# Editing a nanobody against a clostridial nuclease

The starting design is a nanobody (VHH) that has no well-defined seat on its target, a nuclease from Clostridia. All structures and outcomes here come from computational predictions assessed at the interface, not from measurements.

Target (possibly a single domain): MKDIPLESNIQKDILKYLKSRNDCWFFKAHSGSSYSSKGTPDIIGHYRGLFVGFEVKRPKVGVLSDLQANTIRKINTTGGRAYIVTSVEEVKEILENVG

Starting design: QVQLVESGGGLVQAGASLRLSCAASGSIDSGLIYRMGWYRQAPGKQRELVAAIKGSTGSTNYADSVKGRFTISRDRAKNMVYLQMNSLKPEDTAVYYCNFFIWSTSGLQESWGQGTQVTVSS

Co-folded model of the target and the binder:
Amino acid sequence: MKDIPLESNIQKDILKYLKSRNDCWFFKAHSGSSYSSKGTPDIIGHYRGLFVGFEVKRPKVGVLSDLQANTIRKINTTGGRAYIVTSVEEVKEILENVG
Amino acid sequence: QVQLVESGGGLVQAGASLRLSCAASGSIDSGLIYRMGWYRQAPGKQRELVAAIKGSTGSTNYADSVKGRFTISRDRAKNMVYLQMNSLKPEDTAVYYCNFFIWSTSGLQESWGQGTQVTVSS
């Protein structure tokens, strides 16, 4: 049976891919309830000037908190884009489709 | 709890077109939808995937038997998914079901519609 990757490994792969591009800038949002909004996507930045957040979940076993869901909704309704992703392949597909 | 309702089925002649719609009831944020899809089941056969679209990426996947004839699309604002079926053949006769996967506090939750009949006469 194939092992399901850890979320942190998925995040590292996504960041490596994003850093390889020349049309975006992203960083891993550090958690800490005192210093950051709760529910902030794991990886945030811009793609060609558009604010983008990626919430990373392990495939099959990931769950989404109410705070994460509310933050995703808020980003999406105010001009940004927030996505739930389970792999670097999904990030690649997203960037191909964002105008 | 999300309920799905299909519409747009009917009886048509070979070569005709139909457009199926699937509406999600209840309050869901479109950003939480992982996948929407259409399946079909002909009498005496197993239910098979026809087309799917990923919620976050918009990438599509089609059964080989419908490639080039069917197009899946979505309206993110209305949480609707559509199946445009062109060049229909008698072999497309089936009950068509829509299916959503949605992220929740319990993981990915799967929902199915009750189905809409498509009958293609020769």

Numbering runs sequentially along each chain, without an antibody scheme. Residues belong to the binder unless marked as the target's.

## D29Y+T57K+S59F

This mutant, edited in CDR1 and CDR2, ranks lower than the start. It adds two aromatic rings and a positive charge, but neither design docks reliably, so contacts cannot explain the drop.

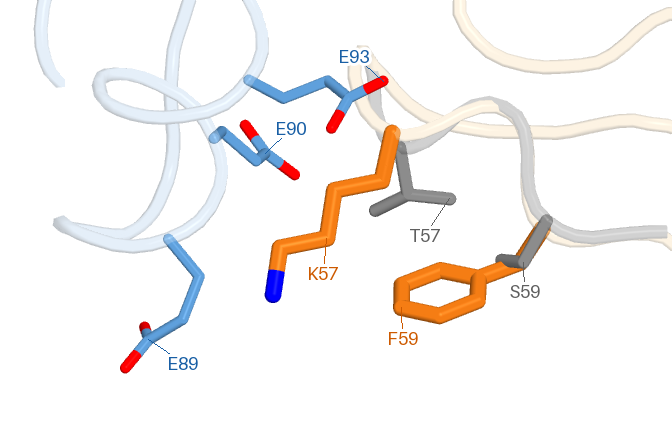
T57K and S59F near target E89, E90 and E93, with the old binder laid onto the new pose (old side chains gray, new ones orange, target residues blue). Throughout, dashed lines are the polar contacts of just the one model drawn; the discussion ignores those that don't recur across predictions.

## G107K

Putting lysine at CDR3 position 107 also underperforms the start in silico. A long, charged side chain replaces glycine, but the pose is still too uncertain to interpret.

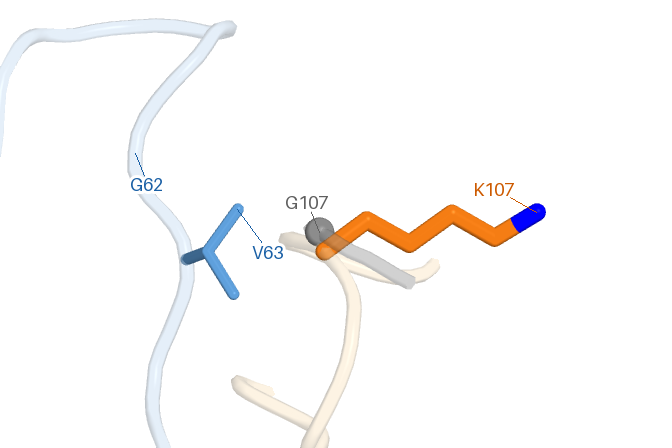
G107K near target G62 and V63.

## S56N

S56N in CDR2 ranks far higher and becomes the best design so far. A credible pose emerges, with N56 hydrogen bonding to target E90 and the backbone of target I84. The amide reaches farther than serine's hydroxyl, which may let it bridge that helix and strand.

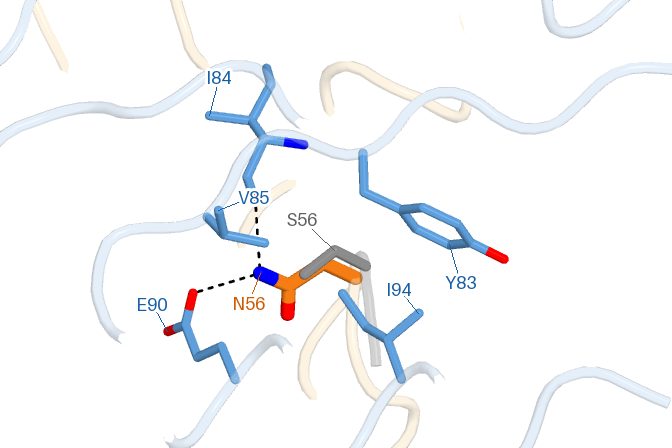
S56N with target Y83, I84, V85, E90 and I94.

## T105N

Adding T105N in CDR3 ranks higher again, and the edit is kept. Both residues make a backbone-to-backbone hydrogen bond with target L64. Threonine also rests against target S65, whereas asparagine hydrogen bonds to target D66, probably a better use of this polar spot. N56 also gains contact with target I94.

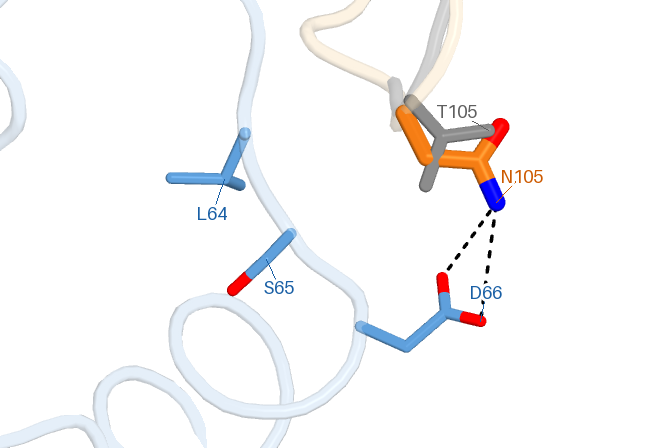
T105N with target L64, S65 and D66.

## D29E+T57F+G107V

This mutant, edited in all three CDRs, ranks far lower than the best design so far. Beforehand, D29 lies against target R73, T57 against target E90 and E93, and G107 grazes target G62 and V63. Afterward there is no dependable pose. Every edit adds bulk, and none can be blamed individually.

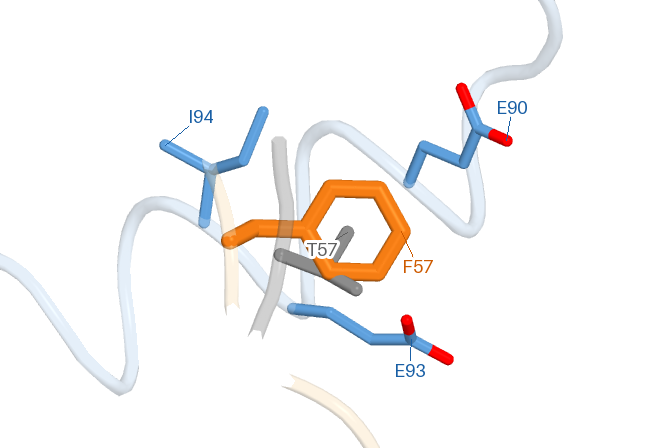
T57F near target E90, E93 and I94, with the mutant laid onto the earlier design's pose.

## G107L

G107L alone underperforms by a wide margin in silico. Where glycine only brushed the loop at target G62 and V63, leucine leaves the binder without a settled pose. Perhaps space is tight, or CDR3 needs glycine's backbone freedom.

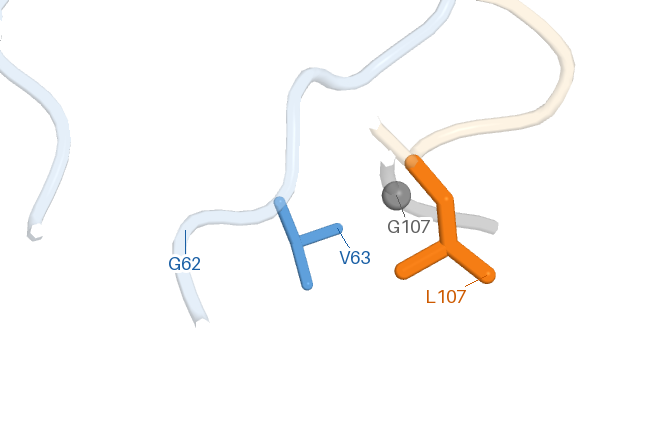
G107L near target G62 and V63.

## L32I

The CDR1 edit L32I ranks lower. Leucine nestles against target L64, A69 and I72. Isoleucine keeps the first two but trades target I72 for target R73 and I84. Nearby, D29 stops packing against target R73, which gains backbone hydrogen bonds with D29 and G31, and contact with target I94 passes from N56 to T57. Leucine's shape seems to suit this hydrophobic patch better, despite the mutant's added bonds.

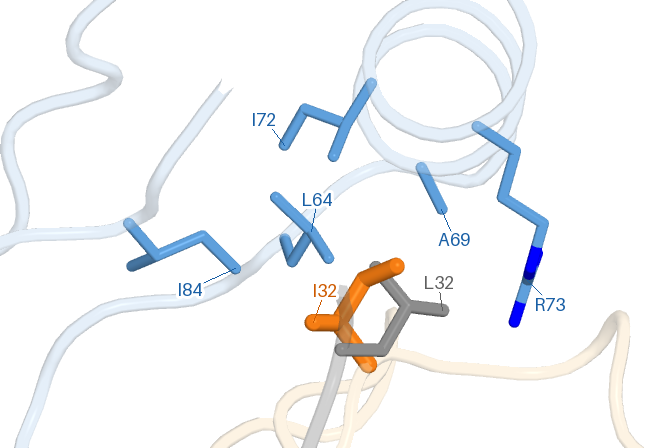
L32I with target L64, A69, I72, R73 and I84.

## G107I

With G107I, the design ranks far lower. Isoleucine finds no lasting partner, S104 loses its backbone hydrogen bond with target L64, W103 swaps target T86 for target V63, and N56 leaves target I94. Y34 gains a hydrogen bond and packing with target E90, but these apparently cannot offset a disturbed CDR3.

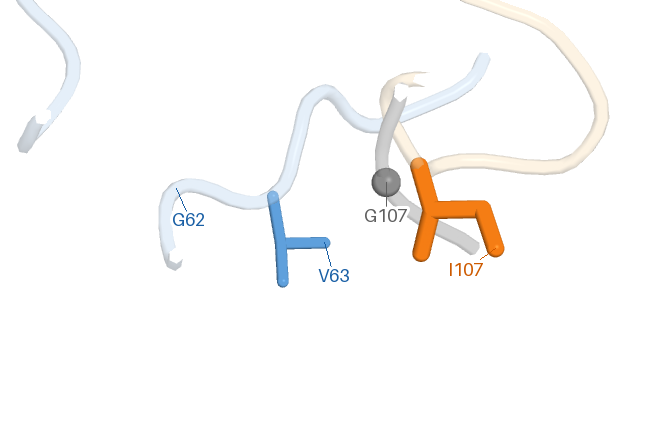
G107I near target G62 and V63.

## D29Y

On its own, D29Y ranks about level with the best design so far and is not kept. Tyrosine maintains the contact with target R73 and adds a hydrogen bond to target N76, while L32 loses target I72. The gain and loss may cancel.

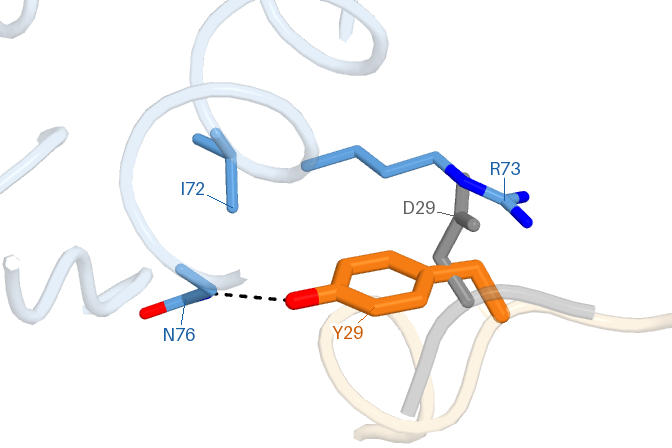
D29Y with target I72, R73 and N76.

## K54V

K54V in CDR2 underperforms in silico. Lysine forms a salt bridge with target E90, while the short, neutral valine makes no persistent contact. N56 and T57 also let go of that glutamate. New packing, of N56 against target Y83 and T57 against target I94 and N97, does not appear to compensate.

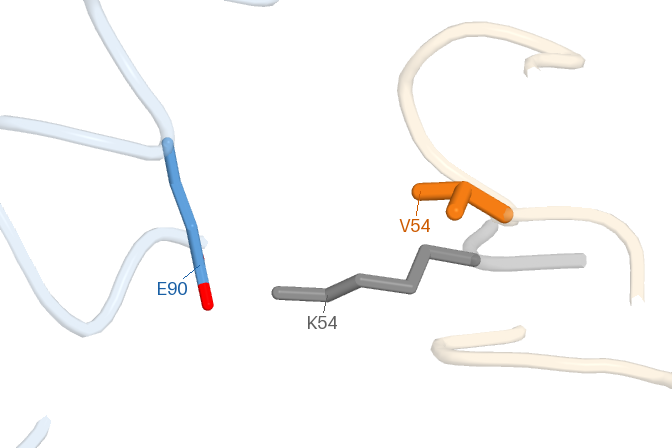
K54V near target E90.

## N56S

Reverting position 56 to serine ranks lower. With N105 present, serine holds the hydrogen bond to the target I84 backbone and the contact with target I94, but misses target E90. That supports reach as asparagine's advantage in this background.

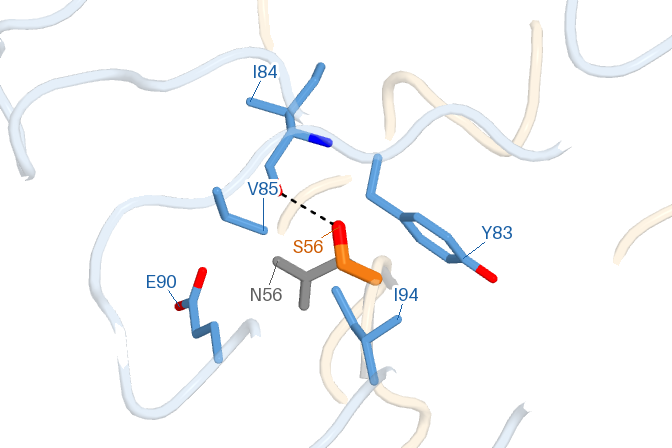
N56S with target Y83, I84, V85, E90 and I94.

## K54P

The K54P mutant ranks lower too. As with valine, the salt bridge disappears, N56 and T57 lose target E90, and N56 picks up target Y83. L32 also slips off target I72. The shared pattern points to the missing lysine more than to proline's rigidity.

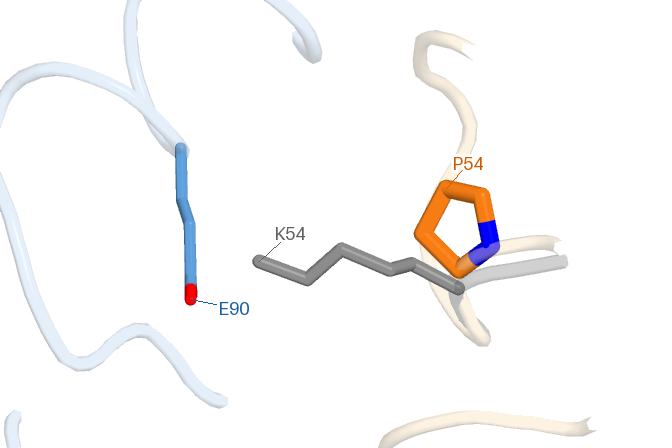
K54P near target E90.

## G107D

Aspartate at position 107 underperforms glycine in silico. It only skims target V63 and loses the faint touch on target G62, so the contacts explain little. Positive, negative and hydrophobic replacements have now all ranked lower, suggesting that having no side chain is what matters.

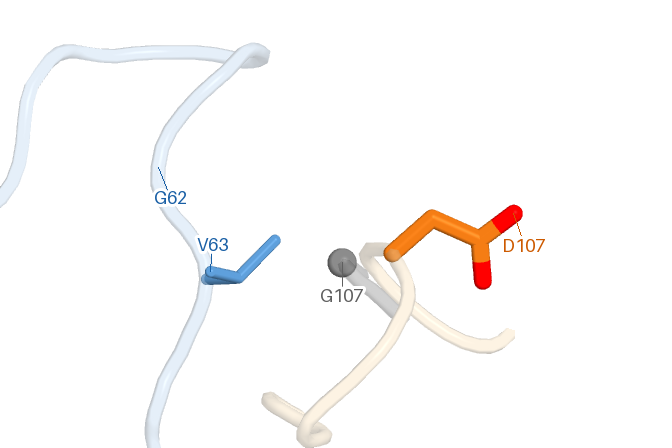
G107D near target G62 and V63.

## W103L

W103L in CDR3 ranks far lower. Tryptophan spreads across target K57, G62, L64, I84 and T86, and with leucine no reliable pose remains. The broad indole ring probably acts as an anchor that a smaller hydrophobic group cannot replace.

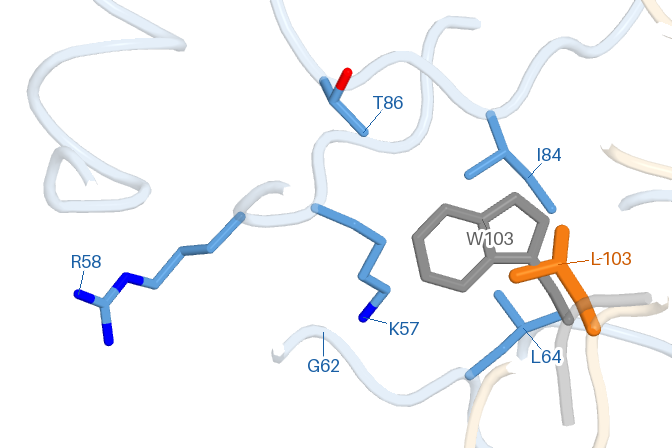
W103L near target K57, R58, G62, L64, I84 and T86, with the mutant laid onto the earlier design's pose.

## G31Y+Y34K+S104T

This combination outperforms the best design so far in silico, and all three edits are carried forward. In CDR1, G31 hardly reached the target, whereas Y31 lies against the helix at target N76 and T77. K34 turns tyrosine's marginal contact with target E90 into a salt bridge. In CDR3, T104 preserves the backbone bond with target L64.

CDR2 adjusts as well. K54 moves its salt bridge to target E93, while N56 and T57 give up target E90 and gain target Y83 and I94, respectively. Pairing each glutamate with a lysine and covering more helix are both plausible benefits, but no mutant separates the edits.

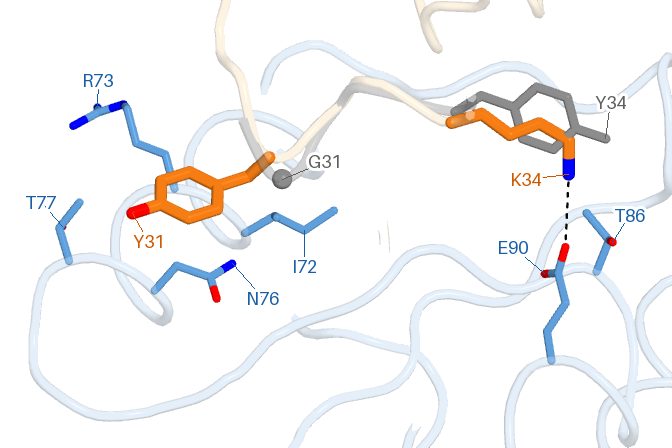
G31Y and Y34K with target I72, R73, N76, T77, T86 and E90.

## W103Q

Made on this new background, W103Q ranks far lower. Glutamine still touches target L64 and I84 and hydrogen bonds to the target G62 backbone, but it loses target K57 and T86, and L32 loses target I72. Polar contacts appear elsewhere: a salt bridge from D29 to target R73, and hydrogen bonds from K34 to the target I84 backbone and from N56 to target E90. They seem a poor substitute for the ring's broad packing.

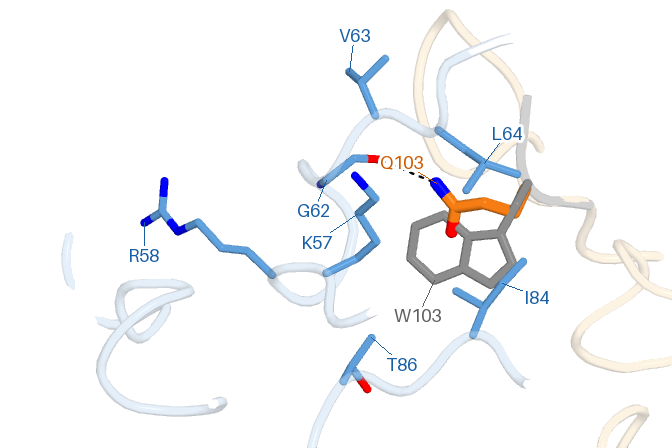
W103Q with target K57, R58, G62, V63, L64, I84 and T86.

## G31Y+Y34K+S56N+S104T+T105N

The best design overall carries these five edits. It ranks far higher than the start and has a confidently predicted interface.

Final design: QVQLVESGGGLVQAGASLRLSCAASGSIDSYLIKRMGWYRQAPGKQRELVAAIKGNTGSTNYADSVKGRFTISRDRAKNMVYLQMNSLKPEDTAVYYCNFFIWTNSGLQESWGQGTQVTVSS

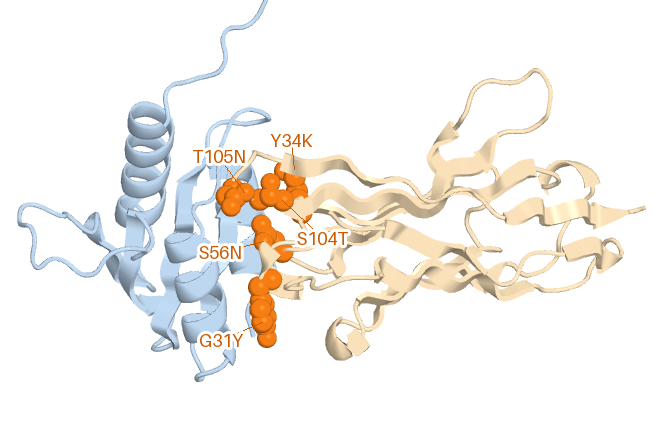
The final complex, with the target pale blue, the binder pale orange and side chains that differ from the start as orange spheres.

## What this target wants from a binder

The predictions favor a hydrophobic center, with tryptophan at 103 spanning the surface around target L64 and I84, and leucine at 32 against target L64, A69 and I72. Beside it, positions 104 and 105 pair with the backbone of target L64, and asparagine at 105 reaches target D66.

On the target's acidic helix, they favor positive charge, with lysines at 34 and 54 facing target E90 and E93. Asparagine at 56 ties CDR2 to the neighboring strand at target I84. Tyrosine at 31 covers target N76 and T77, though Y31, K34 and T104 are supported only as a group. Position 29 accepts either aspartate or tyrosine.

For predicted binding, avoid shrinking W103, replacing K54 with a neutral residue, shortening N56 to serine or swapping L32 for isoleucine. Keep glycine at 107 as well: it scarcely meets the target, yet every replacement tried ranks lower.